Mutating a nanobody against a DUF4180 domain-containing protein

The starting design is a nanobody with no well-defined resting place on its target, a DUF4180 domain-containing protein from Actinomycetes. All structures and effects on binding described here are computed, and none has been tested at the bench.

Target sequence: MADVLEERAGVPVLVCDPAGPPVATTEQALDLIGGAAWGGAQVVALPAERLDPSFFALGTRFAGDVMQKFVNYRLRLVVVGDISAHLAASGALRALVAESNRHEHIWFVPDLAALDARLAA

Starting nanobody: QVKLQESGGGLVQPGESLTLSCAVSVRLFTSYTVGWYRQAPGKQREMVASISSRGSTTYLDSVKGRFTVSRDNTKNTVKLQMNSLKPEDTAIYYCNAYRKVPYDYDEYWGQGTQVTVSS

Modelled complex:
Amino acid sequence: MADVLEERAGVPVLVCDPAGPPVATTEQALDLIGGAAWGGAQVVALPAERLDPSFFALGTRFAGDVMQKFVNYRLRLVVVGDISAHLAASGALRALVAESNRHEHIWFVPDLAALDARLAA
Amino acid sequence: QVKLQESGGGLVQPGESLTLSCAVSVRLFTSYTVGWYRQAPGKQREMVASISSRGSTTYLDSVKGRFTVSRDNTKNTVKLQMNSLKPEDTAIYYCNAYRKVPYDYDEYWGQGTQVTVSS
């Protein structure tokens, strides 16, 4: 399976395959960003299971590093999927997710239907 | 240097009460949200109670009405009053503190204190 560039609610979205390679390092995140930008995406919809668990452990700073790269390259990141186990384990993560969802650059949504609804709003 | 130190754990019988205390050695304590988490053997850590910098509280459903979290901003402490304890409350209880920083959150954990409610 492969990541697929799709138009969703009028927006070019790279819909990443859950079975694709992990994103566990800044270099892997930059590889994803580079491919998305070159393909013309404005949004990367990345399944939560592609992200290394360190993304959800905020003491590692990996989430902050990845998010900053997306902002710097003017790409929006949407993490798609059920992260309830991570949210139950970390108040800091719950706060980050709530704040991110109030803004435009980084979103956490349960599924692609929720992404579509937010993009149309 | 940030340090969270829990105290007040122990062995109790069902129906008894315990008070856990967390001393939070941090500058700008009033900017932190402080919470209590617990982890029983073989289970994932879960939030039990949380108190925001503004004093707003949140509780795990199974402890509502039995547990009360409070903070003392003059002593940099957060307490968890645990009433009507049940065997299923047996766990290691951790203090957690976090605050927003640019593009991230500072988050700190204590070492944990054991609470055992005899079955």
């Amino acid at each position: 399976m492969a990541d697929v560039l799709e138009e969703r609610a009028g927006v070019p979205v790279l819909v990443c395959d859950p079975a694709g390679p992990p994103v566990a390092t800044t270099e892997q995140a930059l590889d994803l960003i580079g491919g998305a930008a070159w393909g013309g995406a404005q949004v990367v919809a990345l399944p939560a299971e592609r992200l290394d668990p360190s993304f959800f452990a905020l003491g590692t700073r990996f989430a902050g590093d990845v998010m900053q790269k997306f902002v710097n390259y003017r790409l929006r990141l949407v993490v798609v999927g059920d992260i309830s186990a991570h949210l139950a384990a970390s108040g800091a993560l719950r706060a980050l997710v709530a704040e991110s969802n109030r803004h435009e650059h980084i979103w956490f949504v349960p599924d692609l239907a929720a992404l579509d609804a937010r993009l149309a709003a | 240097q940030v340090k969270l130190q829990e105290s007040g754990g122990g062995l109790v019988q069902p129906g008894e009460s315990l008070t856990l205390s967390c001393a939070v050695s941090v500058r700008l304590f009033t900017s932190y949200t402080v919470g209590w988490y617990r982890q029983a053997p073989g289970k994932q850590r879960e939030m039990v109670a949380s108190i925001s910098s503004r004093g707003s509280t949140t509780y795990l459903d199974s402890v509502k009405g039995r547990f009360t979290v409070s903070r003392d901003n003059t002593k940099n402490t957060v307490k968890l009053q645990m009433n009507s304890l049940k065997p299923e409350d047996t766990a290691i209880y951790y203090c957690n503190a976090y605050r927003k920083v640019p593009y991230d959150y500072d988050e700190y954990w204590g070492q944990g204190t054991q609470v055992t409610v005899s079955s």

Residues are numbered sequentially along each chain, without an antibody numbering scheme. Every mutation is in the binder, and each mutant is made from and compared with the working design, the best one so far.

Tyr103→Phe + Glu107→Ser, within the binder's CDR3 loop, is predicted to disfavor binding. One mutation strips a hydroxyl from an aromatic ring, and the other trades an acid for a small neutral side chain. Neither version docks convincingly, so contacts cannot explain the loss. The starting design stays.

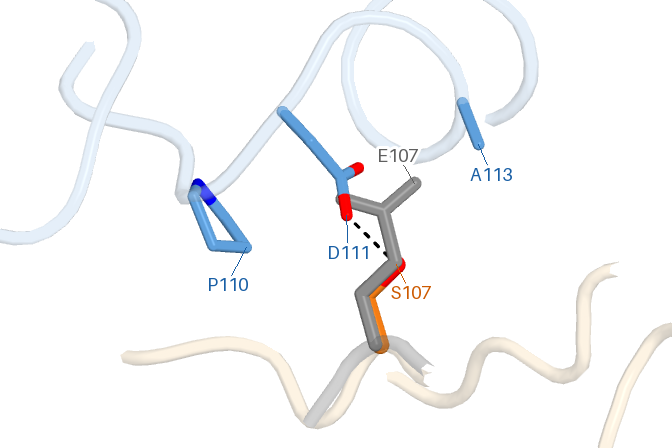
Glu107→Ser near target Pro110, Asp111 and Ala113, with the old binder laid onto the new pose, the old side chain gray, the new one orange and target residues blue. Here and below, any dashes link polar atoms that lie close in one sampled model; some don't hold up in repeat predictions, and the text doesn't count them.

Tyr98→Phe + Asp104→Glu is, by the modeling, a probable impairment. Both CDR3 changes are conservative: the ring survives without its hydroxyl, and the acid grows by one methylene. The binder still has no reliable placement from which to read a cause, and the pair is dropped.

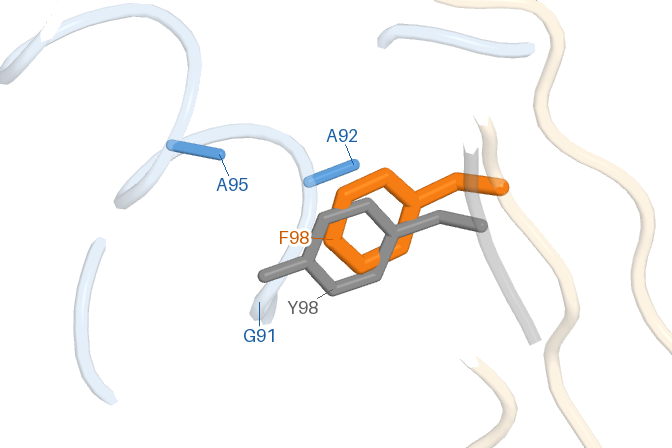
Tyr98→Phe with target Gly91, Ala92 and Ala95.

Val101→Pro + Asp104→His weakens predicted affinity. Proline restricts the CDR3 backbone, while histidine replaces a negative charge with a mostly neutral ring. Either could alter the shapes the loop adopts, but with no settled complex before or after, that is conjecture. Neither is kept.

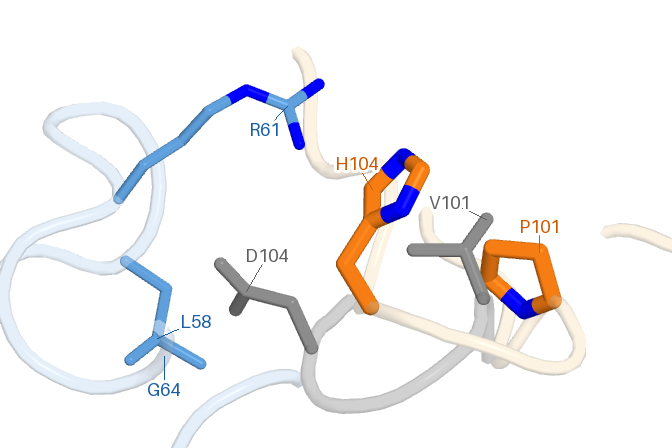
Val101→Pro + Asp104→His with target Leu58, Arg61 and Gly64.

With Lys100→Asn + Glu107→Tyr present, the binder's hold is expected to loosen. CDR3 gives up one charge of each sign for an amide and a bulky aromatic ring. Its position on the target remains uncertain, leaving the result unexplained, and the starting sequence is still the working design.

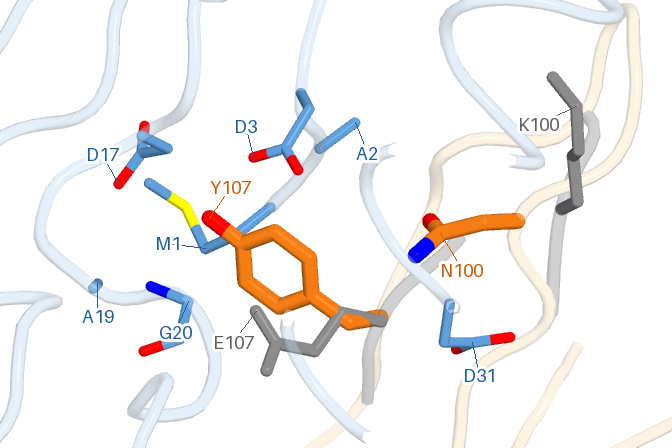
Lys100→Asn + Glu107→Tyr, with the old binder laid onto the new pose, among target residues including Met1, Asp3, Asp17 and Asp31.

When it comes to Thr30→Ser + Pro102→Glu, predicted binding gets better. The nanobody now takes up a defined position, yet neither Ser30 in CDR1 nor Glu102 in CDR3 touches the target consistently. Removing the proline may free CDR3 to present its other side chains, though the effect cannot be separated from that of the lost threonine methyl. Both mutations enter the working design.

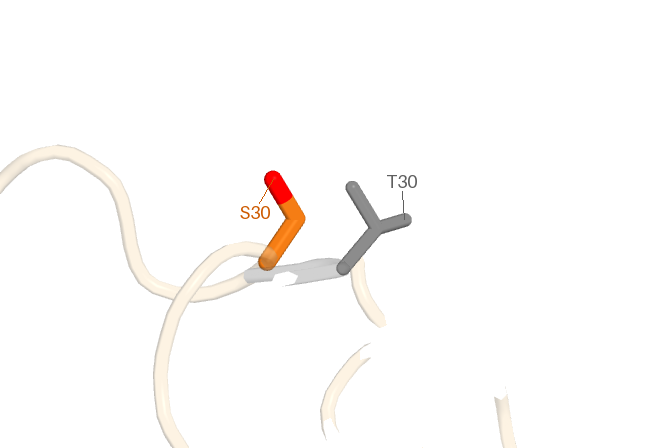
Thr30→Ser, with no target residue near enough to be drawn.

Bearing Tyr98→Ala + Asp104→Asn, the binder is predicted to bind far less strongly. In the working design, Tyr98 lies against target Gly91, Ala92 and Ala95 and hydrogen-bonds to the Gly91 backbone, while Asp104 rests against target Arg61 and Gly64. Such small residues leave a helix face open to a flat ring, and alanine probably cannot cover the same surface. With the acid also neutralized, the mutant loses its defined placement and is discarded.

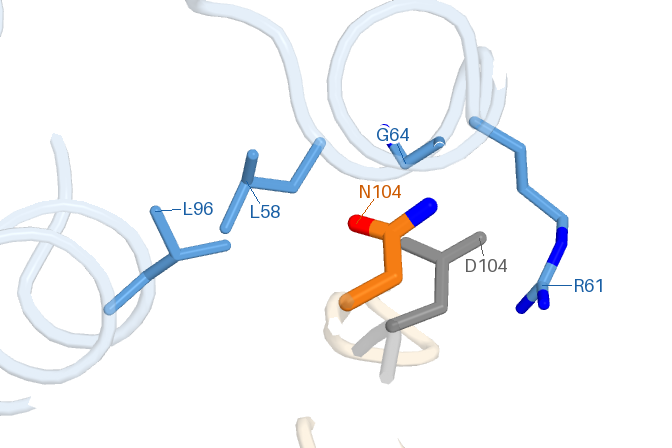
Asp104→Asn with target Leu58, Arg61, Gly64 and Leu96.

Asp106→Val + Glu107→Arg in CDR3 strongly disfavors binding in the model. Asp106 normally forms a salt bridge with target Arg61, and Glu107 hydrogen-bonds to target Ser90 while leaning on Ala92. Valine cannot pair with a charge, and the new arginine brings positive charge toward a patch that already has some. That may be why the binder no longer settles. Both acids stay.

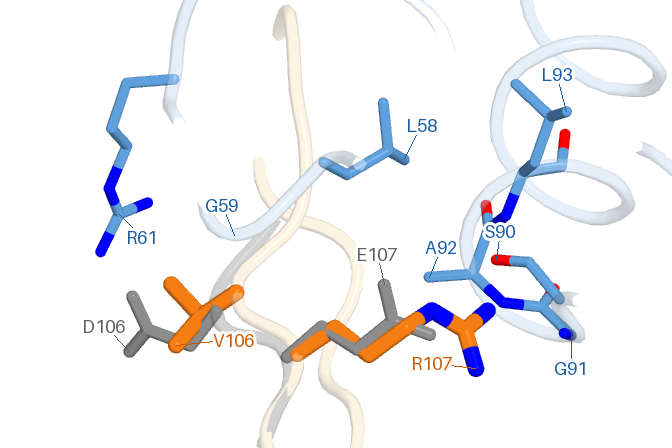
Asp106→Val + Glu107→Arg laid onto the earlier design's pose, with target residues including Arg61, Ser90 and Ala92.

Ser52→Asp + Glu107→Asp computes as a probable improvement, and a large one. Position 52 in CDR2 makes no lasting target contact either way. The shorter acid at 107 gives up the hydrogen bond to target Ser90, keeps its contact with Ala92 and now meets Leu58, while binder Tyr105 comes off target Ala92. Keeping the charge on a shorter side chain may seat the loop better, but these contacts do not clearly explain so large a gain, and Asp52 may contribute indirectly. Both are carried forward.

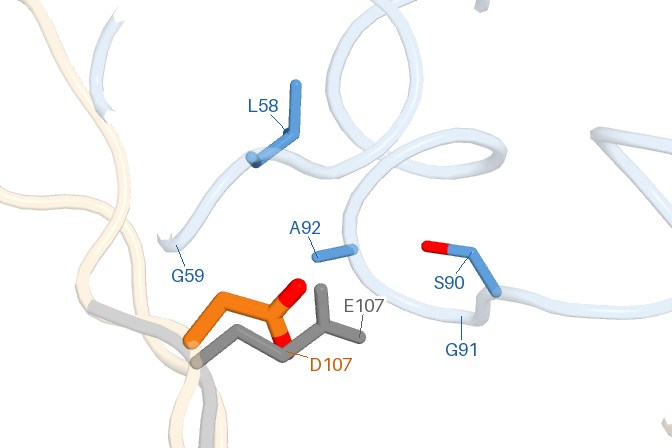
Glu107→Asp with target Leu58, Gly59, Ser90, Gly91 and Ala92.

Tyr105→Phe + Tyr108→Asp sharply weakens predicted affinity. Phe105 retains the tyrosine's contacts with target Leu58, Ala95 and Leu96 and its main-chain hydrogen bond to Arg61, but has no hydroxyl for the Ala95 backbone. Further along CDR3, Tyr108 only grazes target Arg61, and Asp108 finds no consistent partner. Framework Gln44 also loses touch with target Ala85. The hydroxyl looks important, although losing the ring at 108 could matter too. Both tyrosines are retained.

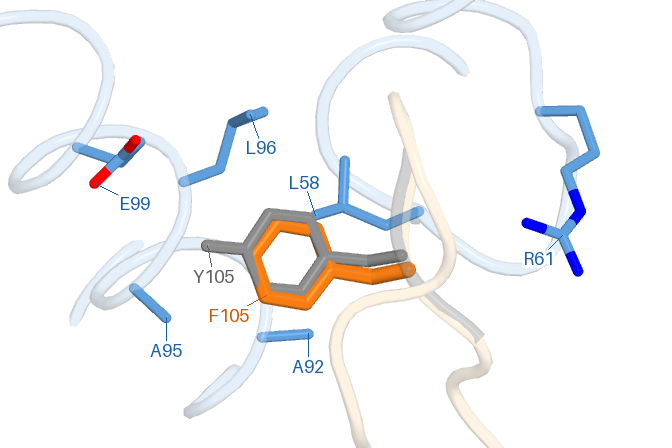
Tyr105→Phe with target residues including Leu58, Arg61, Ala95 and Leu96.

With Asp104→Glu + Tyr105→Pro in place, the modeled hold loosens greatly. In the current working design, Asp104 makes a salt bridge with target Arg61; glutamate preserves the charge but changes its reach. Proline removes the ring that covers the target leucines, along with the backbone NH at 105, and probably distorts the loop. No dependable complex emerges, and the pair is set aside.

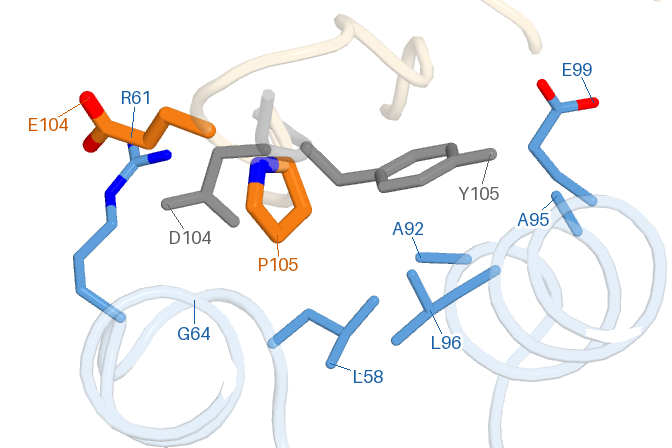
Asp104→Glu + Tyr105→Pro laid onto the earlier design's pose, with target residues including Leu58, Arg61, Ala95 and Leu96.

As for Lys100→Tyr + Asp104→Asn, predicted binding gets much worse. Two salt bridges disappear together, one from Lys100 to target Glu99 and one from Asp104 to target Arg61. Tyr100 makes no persistent contact, and Asn104 still touches the arginine but has no charge to offer it. This suggests that the site rewards matched charges, without telling us which bridge matters more. The working design stands.

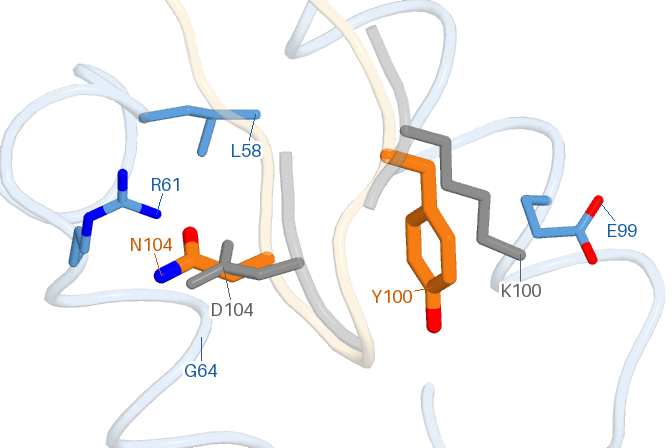
Lys100→Tyr + Asp104→Asn with target Leu58, Arg61, Gly64 and Glu99.

Carrying Asp104→Leu + Asp106→Ile, the binder is expected to bind much less strongly. Both salt bridges to target Arg61 give way to simple packing, Leu104 against target Gly64 and Ile106 against the arginine itself. The changes spread: Tyr105 exchanges target Leu58 for Ala92, and Asp107 gains a hydrogen bond to the target Gly59 backbone. In the framework, Tyr37 loses its hydrogen bond to target Arg94, and Gln44 leaves target Ala85. Hydrophobic contact appears a poor substitute for pairing the arginine's charge, and the mutant is dropped.

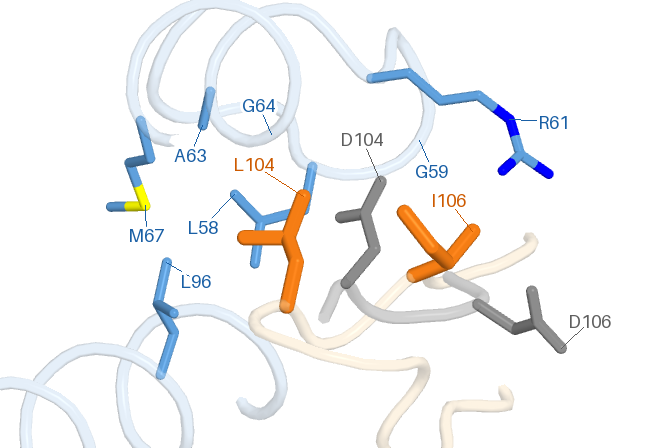
Asp104→Leu + Asp106→Ile with target residues including Leu58, Gly59, Arg61 and Gly64.

Tyr98→His + Asp107→Asn, toward the two ends of CDR3, is predicted to disfavor binding heavily. Beforehand, Tyr98 covers target Gly91, Ala92 and Ala95, and Asp107 sits against target Leu58 and Ala92. Afterward the nanobody docks differently, with both new side chains against target Trp38. The smaller, more polar ring and the neutral amide together seem unable to sustain the earlier arrangement. Neither is adopted.

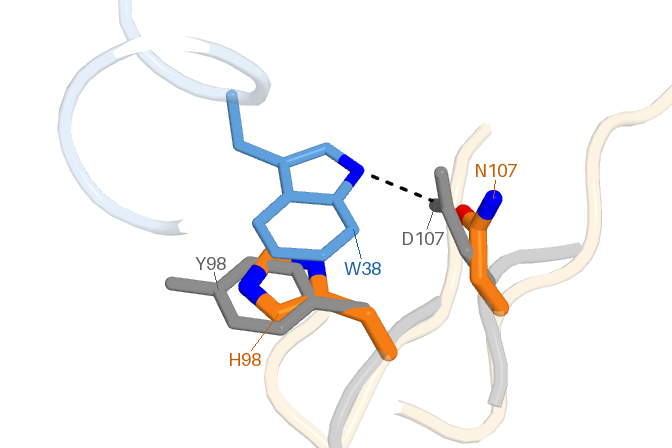
Tyr98→His + Asp107→Asn beside target Trp38, with the old binder laid onto the new pose.

Asp104→Gln + Tyr105→Leu is a probable severe impairment in the model. Glutamine cannot reproduce the salt bridge with target Arg61. Leucine is hydrophobic enough for target Leu58 and Leu96, but lacks tyrosine's broad face and the hydroxyl that reaches the target Ala95 backbone. These losses plausibly explain why the mutant finds no clear position. The working design is unchanged.

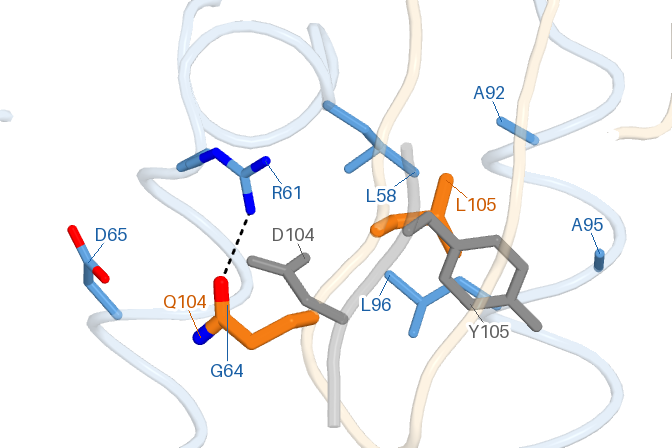
Asp104→Gln + Tyr105→Leu with target residues including Leu58, Arg61, Ala95 and Leu96.

Lys100→Gln + Tyr105→Glu greatly weakens computed affinity. The first mutation removes the positive partner of target Glu99. The second puts a carboxylate where a ring lay against target Leu58, Ala95 and Leu96, a nonpolar surface unlikely to repay the cost of stripping water from a charge. The binder can no longer be placed reliably, and neither mutation is kept.

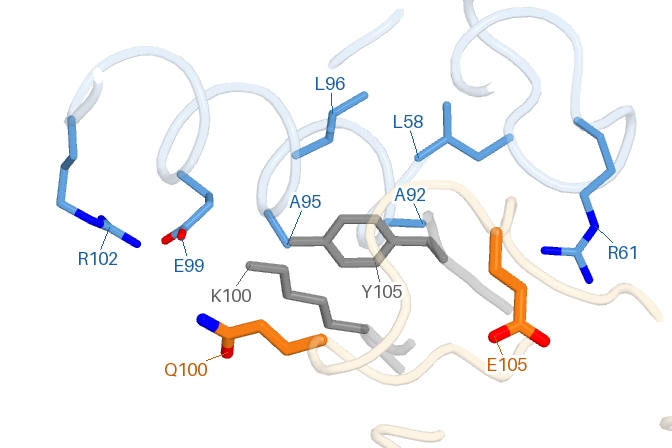
Lys100→Gln + Tyr105→Glu laid onto the earlier design's pose, with target residues including Leu58, Leu96 and Glu99.

Given Asp104→Gln + Tyr105→Glu, the binder's hold is predicted to loosen drastically. The loop's net charge is preserved, but the acid moves from the position that pairs with target Arg61 to the one that covers the target leucines. The defined docking is lost, suggesting that the right net charge cannot make up for a missing salt bridge and ring. This pair is also discarded.

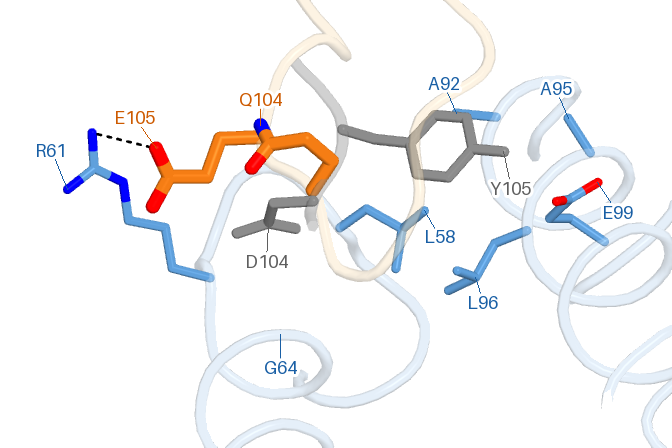
Asp104→Gln + Tyr105→Glu with target residues including Leu58, Arg61, Gly64 and Leu96.

Turning to Asp104→Ser + Tyr105→Ile, modeled binding gets far worse. Ser104 makes no stable contact in place of the salt bridge to target Arg61. Ile105 still reaches target Leu58 and Leu96, and touches Ala92 instead of Ala95, but both hydrogen bonds made by Tyr105 are gone. Covering the leucines is apparently insufficient when these polar links are missing. The working design stays.

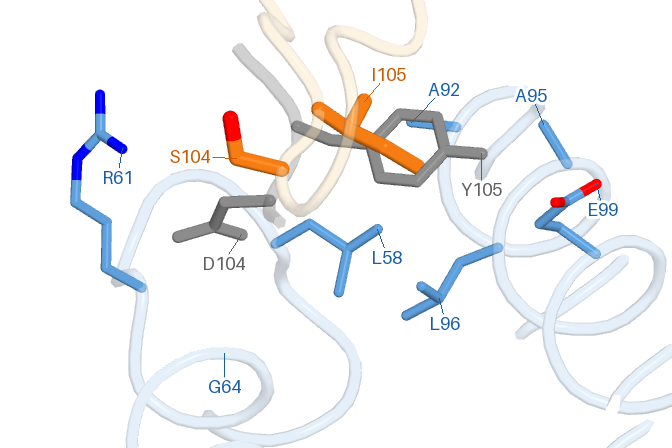
Asp104→Ser + Tyr105→Ile with target residues including Leu58, Arg61, Ala92 and Leu96.

Bearing Asp104→Asn + Asp107→Thr, the binder is predicted to bind far less strongly. Side-chain size changes little, but two negative charges go: the one paired with target Arg61, and the one beside target Leu58 and Ala92. The mutant has no settled orientation, consistent with this part of CDR3 needing its acidity, though threonine's branching may also interfere. Neither mutation is carried forward.

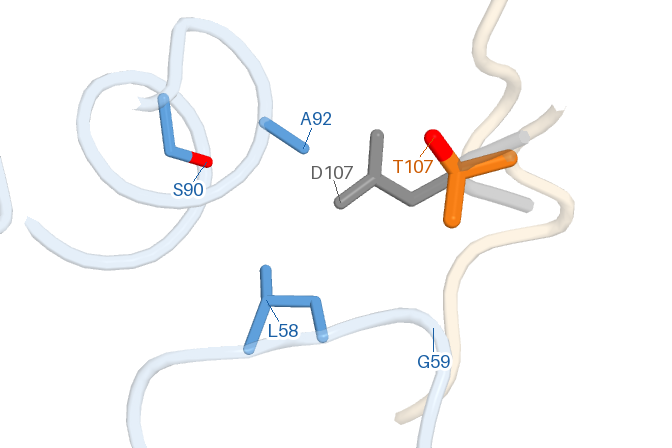
Asp107→Thr with target Leu58, Gly59, Ser90 and Ala92.

The best design overall carries Thr30→Ser + Ser52→Asp + Pro102→Glu + Glu107→Asp. It is predicted to bind far better than the start, through a confidently modeled interface.

Its sequence: QVKLQESGGGLVQPGESLTLSCAVSVRLFSSYTVGWYRQAPGKQREMVASIDSRGSTTYLDSVKGRFTVSRDNTKNTVKLQMNSLKPEDTAIYYCNAYRKVEYDYDDYWGQGTQVTVSS

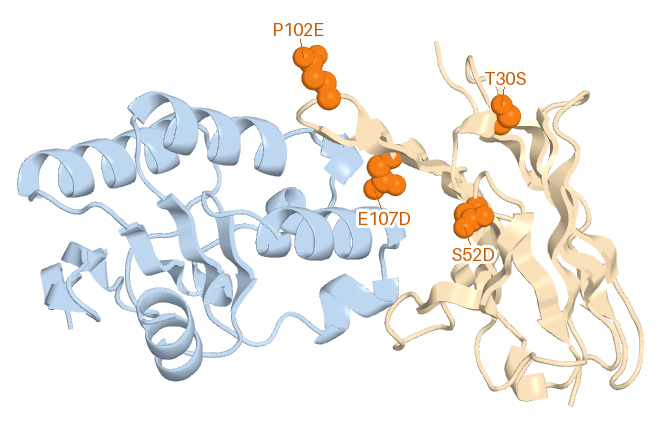
The whole final complex, with the target pale blue, the binder pale orange and the side chains that differ from the start as orange spheres.

The predictions favor a binder that lays aromatic rings on this target's largely helical surface and matches the charges beside them. In CDR3, Tyr98 supplies a broad ring for target Gly91, Ala92 and Ala95. Tyr105 covers target Leu58, Ala95 and Leu96, bonding through its hydroxyl to the Ala95 backbone and through its own backbone to Arg61. Short acids at 104 and 106 both pair with that arginine, a lysine at 100 pairs with target Glu99, and an aspartate at 107 fits beside target Leu58 and Ala92.

The framework supplies the rest, although no mutant tests it directly. Tyr37 rests on target Ala89 and hydrogen-bonds to Arg94 and the Gly91 backbone. Gln44 touches target Ala85, Arg45 bonds to the target Ala89 backbone, and Met47 pairs backbone to backbone with target Ala88. Ser30, Asp52 and Glu102 of the binder are worth keeping because they accompany the gains, despite making no steady contact.

The predictions disfavor neutralizing the loop's interface charges, replacing its acids with hydrophobic or basic residues, and giving up either contacting tyrosine, even for a close relative. Since all mutations come in pairs, each position's share is an inference, but the favored pattern is consistent: tyrosines on the nonpolar surface, aspartates around target Arg61 and a lysine facing target Glu99.